Interviewer: A methionine lies amid the strands that form this site on the target, a DUF1425 domain-containing protein from Betaproteobacteria.

The target sequence is: MKKYLSILLTTLALAACSSTPSMKDMTVRMGDTDSIQIIDMRSLMRNGVLTAQVTIQNDSKSNLVSYRFKWIGKNGMTVTDEEPWKPVTVGKGQSTVIMGIAPTPDATDFRFELNQYK

The starting minibinder, 76 residues long, is: MSLKEELERLYTMDPKEAAYEAEIIANRVLAQGNVDEEEAELVYDHMMRLAEKHPESLQFPPYAELFIEIVQQQNQ

Backbone model:
């Protein structure tokens, strides 16, 4: 009895040490995006669909940033067609929140893709 | 083109295209910093109407909820 309780507590501690994916692991960069900072990434379920929220800061000279989301299902695979690149204007030194809504309830996670070609 | 005119154009698009354009519009309004209450209500109203027109699309109601919540938080 007591031996199994100790083993169970150890197992829970190991599970609790599982890391959340880093923002770097959730971000795909294309072109010259080094001057675009990812400040925060989070998500929540809203009306049965995943809502993603990404805060970026633009330190580049160009105010135009292209972005898109990739929606990921329970098995780690993409569950939607590739989104088109979408524009957002963020002034130099400015930050903004970019929101995205999954088109399917099958999405449980997301990736954020950035593009800024000269 | 005004925000109202941009939102009104969404009704002429298929629902997938309208959702992508709605995201662009919504994120542009959010990028202004403090979201203007009149603009947030306009986005809310149009997202609710698009949800009525396209009940198979899951993306319009969450935008409506988002903008109402933002206005409520800013009024605190």
């Amino acid at each position: 009895m007591k031996k199994y309780l100790s083993i169970l507590l150890t197992t829970l501690a190991l599970a609790a040490c599982s890391s959340t994916p880093s923002m770097k692991d959730m971000t795909v960069r294309m072109g010259d995006t080094d001057s675009i900072q990812i400040i925060d990434m989070r998500s929540l379920m809203r009306n049965g669909v995943l809502t993603a929220q990404v805060t970026i800061q633009n330190d580049s000279k160009s105010n135009l940033v292209s972005y898109r989301f990739k929606w990921i299902g329970k098995n780690g695979m993409t569950v939607t067609d590739e989104e088109p690149w979408k524009p957002v204007t963020v002034g130099k030194g400015q930050s903004t929140v970019i929101m995205g809504i999954a088109p399917t309830p099958d999405a449980t996670d997301f990736r954020f893709e950035l593009n800024q070609y000269k | 083109m005004s925000l109202k005119e941009e939102l009104e154009r969404l009704y002429t698009m298929d629902p997938k295209e309208a959702a992508y354009e709605a995201e662009i519009i919504a994120n542009r309004v959010l990028a202004q910093g403090n979201v203007d209450e009149e603009e947030a209500e306009l986005v809310y109203d149009h997202m609710m109407r698009l949800a009525e027109k396209h009940p198979e699309s899951l993306q319009f109601p969450p935008y409506a909820e988002l903008f109402i919540e933002i206005v409520q938080q800013q009024n605190q």

How do they meet?

Designer: Binder helices 2 and 4 lie against those strands, and both touch that methionine, the target's M99. All structures and binding outcomes here are computed predictions, not measurements. Each trial alters the best design so far, called the reference.

Interviewer: Can Q59→E, in helix 4, be regarded as beneficial?

Designer: No, it is predicted to be detrimental. Glutamine hydrogen-bonds to the backbone of target I101 and rests against I101, A102 and P103. Glutamate, lacking an amide donor, loses that bond and the A102 contact. Binder K16 also loses its salt bridge to target D81.

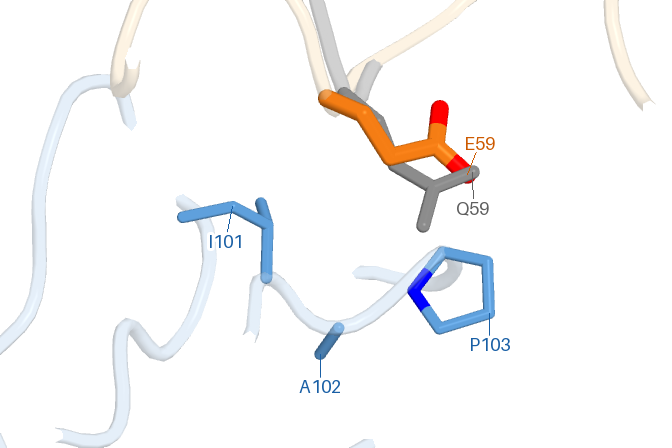
Q59→E, with the old side chain gray, the new one orange, and target I101, A102 and P103 blue. Here and below, any dashes link polar atoms that lie close in one sampled model; the text counts only contacts that most of the models share.

Interviewer: Does L58→P, next door, weaken or strengthen binding?

Designer: It weakens predicted binding. Leucine touches target V49, T104 and P105, whereas proline meets V49 and P103. Helix 2 also loses some packing against target E83 and Y67.

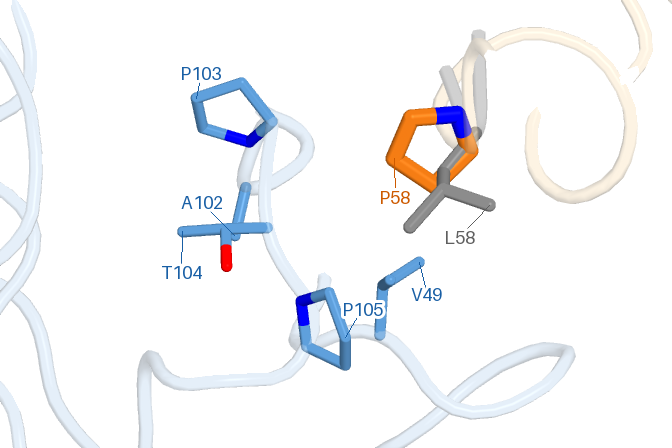
L58→P beside target V49 and A102 through P105.

Interviewer: Would Q32→E, in helix 2, bind less well than the reference?

Designer: No, it is predicted to bind better, and it becomes the reference. Neither residue makes steady contact with the target, and helix 4 loses some packing, so the contacts don't explain the gain.

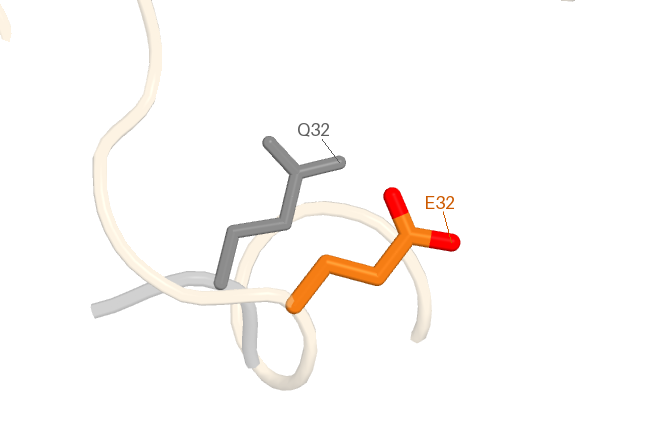
Q32→E, with no target residue close enough to draw.

Interviewer: Would I24→V outcompete this new reference?

Designer: Plausibly not; they are modelled as evenly matched, so isoleucine stays. The smaller valine still reaches target K86 and P87 from helix 2, although binder Y20 slips off K86.

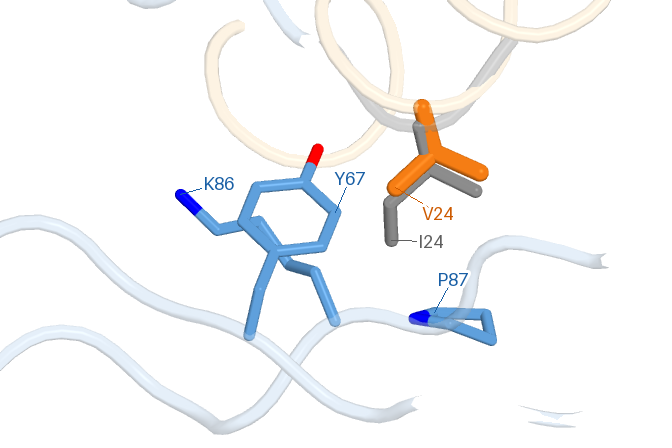
I24→V near target Y67, K86 and P87.

Interviewer: Is L58→P worth pursuing with E32 in place?

Designer: No, predicted binding is worse again. Proline once more trades target T104 and P105 for P103. Leucine's reach probably suits that loop better, and proline may also strain the helix.

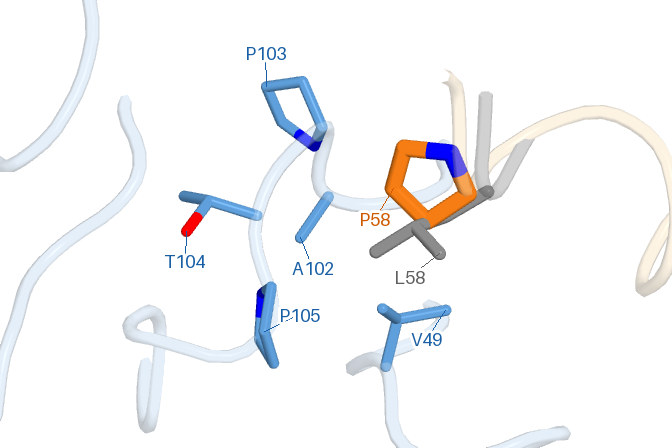
L58→P near target V49, P103, T104 and P105.

Interviewer: Does K16→Y, in helix 2, benefit engagement?

Designer: No, it is predicted to be highly detrimental. Lysine's salt bridge to target D81 disappears, and the uncharged tyrosine finds no steady partner. Binder Y20 also leaves target E83, so the cost may go beyond charge.

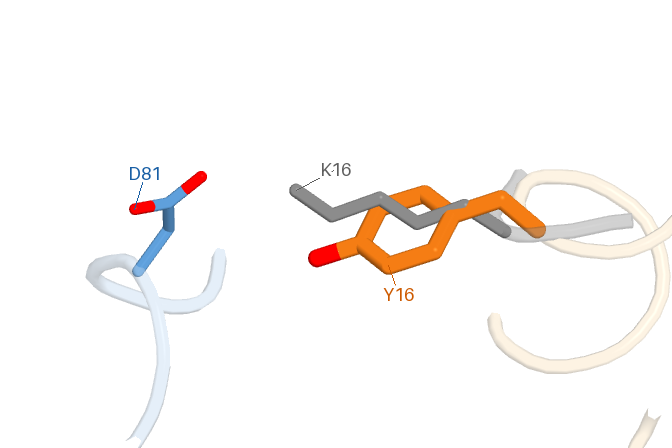
K16→Y beside target D81.

Interviewer: Does E65→W, in helix 4, strengthen or weaken binding?

Designer: It greatly weakens predicted binding. Glutamate forms a salt bridge with target R46, which bulky, neutral tryptophan cannot do. That may be the cause, but the variant cannot be placed reliably, so its contacts are unknown.

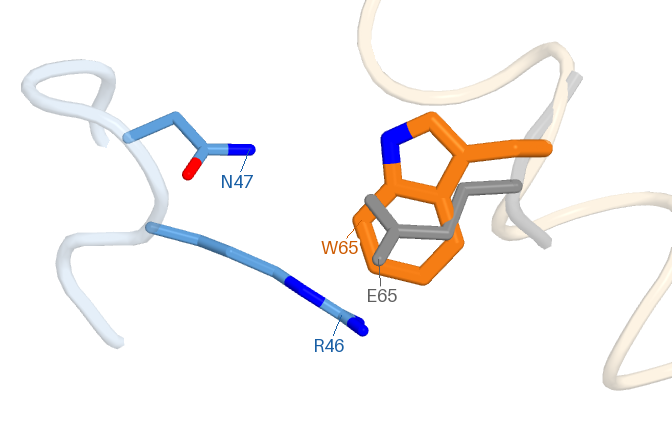
E65→W laid onto the earlier design's pose, near target R46 and N47.

Interviewer: Would P62→A bind less well than the reference?

Designer: No, it is expected to bind better, and the change is kept. Both residues touch target I101, while binder E23 gains target F69 and binder Y20 loses target K86. Alanine may simply suit helix 4 better, since it restores a backbone NH.

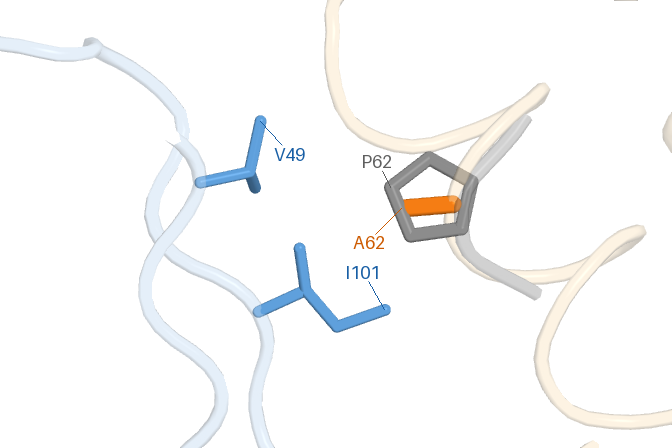
P62→A near target V49 and I101, with the old binder laid onto the new pose.

Interviewer: Would Q59→E outcompete the reference now?

Designer: Plausibly not; this time the predictions are about level, and glutamine stays. Glutamate again loses the bond to target I101 and the contact with A102, so their value seems to depend on the rest of the binder.

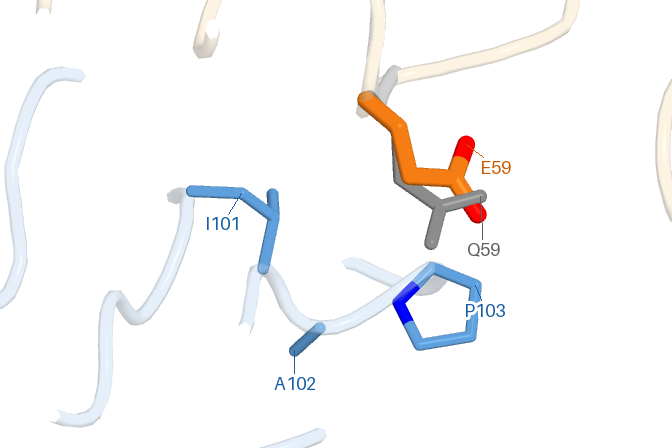
Q59→E beside target I101, A102 and P103.

Interviewer: Is A62→R worth pursuing?

Designer: No, it is predicted to bind worse. Arginine keeps target I101, adds packing with R46 and V49, and hydrogen-bonds to T51. But it brings a positive charge close to R46, and repulsion may outweigh those additions.

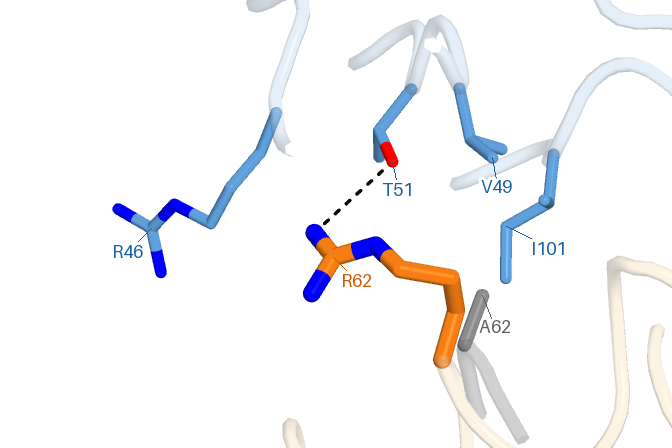
A62→R among target R46, V49, T51 and I101.

Interviewer: Can E32→D be considered beneficial?

Designer: No, it is predicted to be inconsequential, so glutamate remains. The shorter acid keeps the charge and likewise has no lasting target contact.

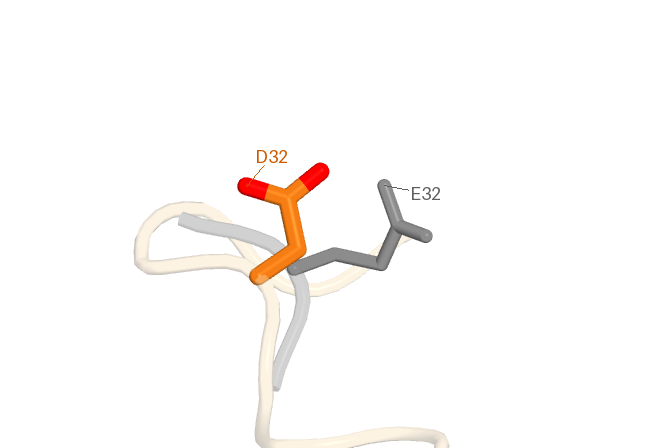
E32→D, with no target residue near enough to show.

Interviewer: Does going back, with E32→Q, weaken or strengthen binding?

Designer: Neither; computed binding is steady, and E32 stays. Neither side chain engages the target. Since the reversal has no clear cost, the earlier gain may depend on context or be less secure than it looks.

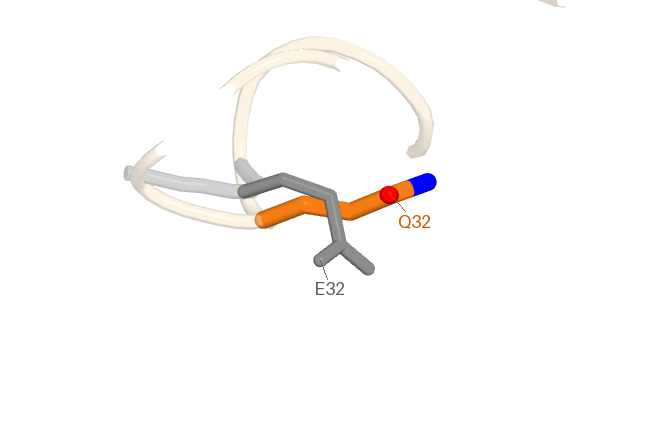
E32→Q, with no target residue within drawing range.

Interviewer: Would N27→K, in helix 2, bind less well than the reference?

Designer: Yes, far less well, by prediction. Asparagine hydrogen-bonds to target Y67 and the M99 backbone while nestling against I98 and M99. The longer, charged lysine probably cannot reproduce that fit, though there is no trustworthy pose to inspect.

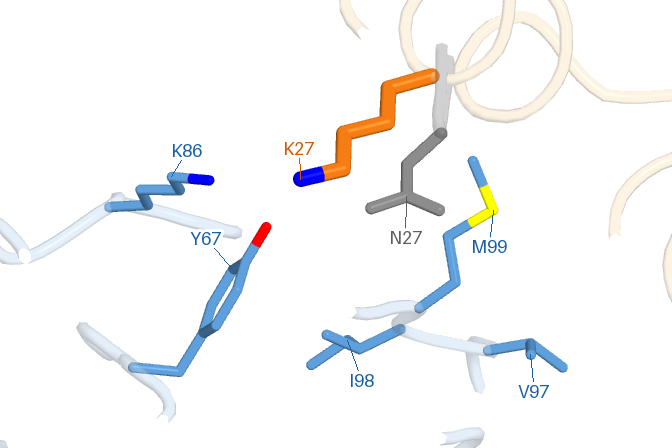
N27→K near target Y67, K86, V97, I98 and M99.

Interviewer: Would the neighbouring change, A26→Q, outcompete the reference?

Designer: Yes, the prediction suggests it would, and it is carried forward. Alanine has no steady contact, while glutamine reaches target M99. The pose shifts: binder Y20 hydrogen-bonds to the backbone of target W85 and regains K86, and the backbone of binder A31 bonds to target T96. Some packing with target E83 and Y67 goes, as does the salt bridge to D81, so the gain may reflect the whole rearrangement.

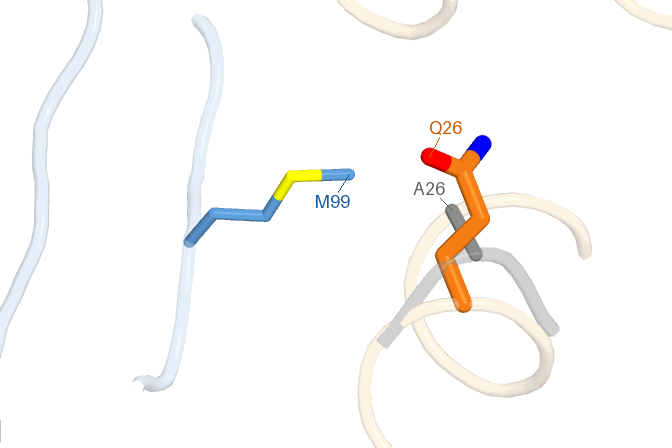
A26→Q beside target M99.

Interviewer: Is N27→W worth pursuing from there?

Designer: No, predicted binding is far worse. The variant has no reliable placement. Its large ring presumably cannot fit where asparagine links target Y67 and the M99 backbone.

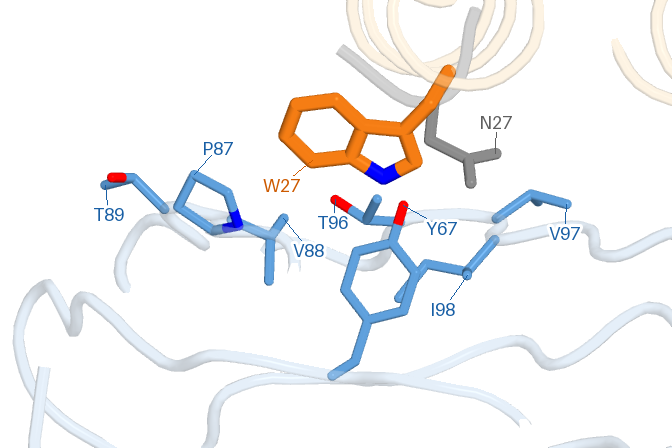
N27→W near target Y67, P87 through T89, and T96 through I98.

Interviewer: Can N27→E be regarded as beneficial?

Designer: No, it is modelled as severely detrimental. Glutamate keeps the packing and the bond to the target's M99 backbone, but loses the bond to Y67. Binder E23 also loses its Y67 bond, and binder F67 leaves M99. Filling the space is apparently not enough.

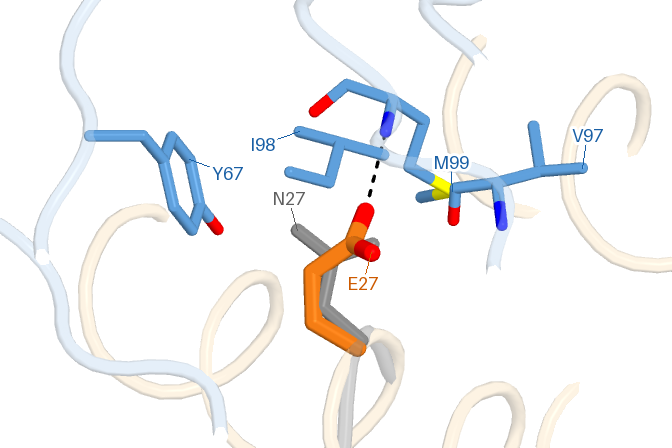
N27→E near target Y67 and V97 through M99, with the old binder laid onto the new pose.

Interviewer: Which design is best overall?

Designer: A26→Q/Q32→E/P62→A, which has a confidently modelled interface and is predicted to bind far better than the start.

Its sequence is: MSLKEELERLYTMDPKEAAYEAEIIQNRVLAEGNVDEEEAELVYDHMMRLAEKHPESLQFPAYAELFIEIVQQQNQ

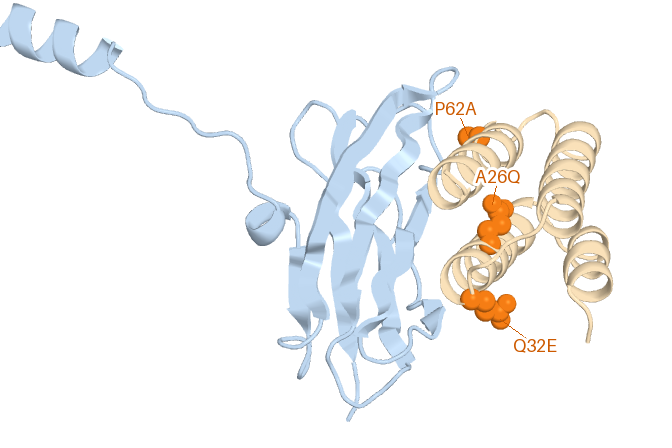
The final complex, with the target pale blue, the binder pale orange, and side chains that differ from the start as orange spheres.

Interviewer: What does this target want from a binder?

Designer: The predictions favor a compact amide at binder position 27, bridging target Y67 and the M99 backbone. They favor surrounding M99, here with binder Q26, Y63, L66, F67 and I70, though only position 26 among those is varied. Binder Y20, E23 and I24 hold the target's P84 to P87 stretch, with valine tolerated at 24.

On helix 4, they favor leucine at 58, a small alanine at 62 and, depending on context, glutamine at 59. Acidic side chains suit the neighbourhood of target R46, which pairs with binder E69 in the final design. They argue against proline at 58, arginine at 62, and lysine, tryptophan or glutamate at 27. They also disfavor tyrosine at 16 and tryptophan at 65, even though binder K16 and E65 make no steady contact in the final pose.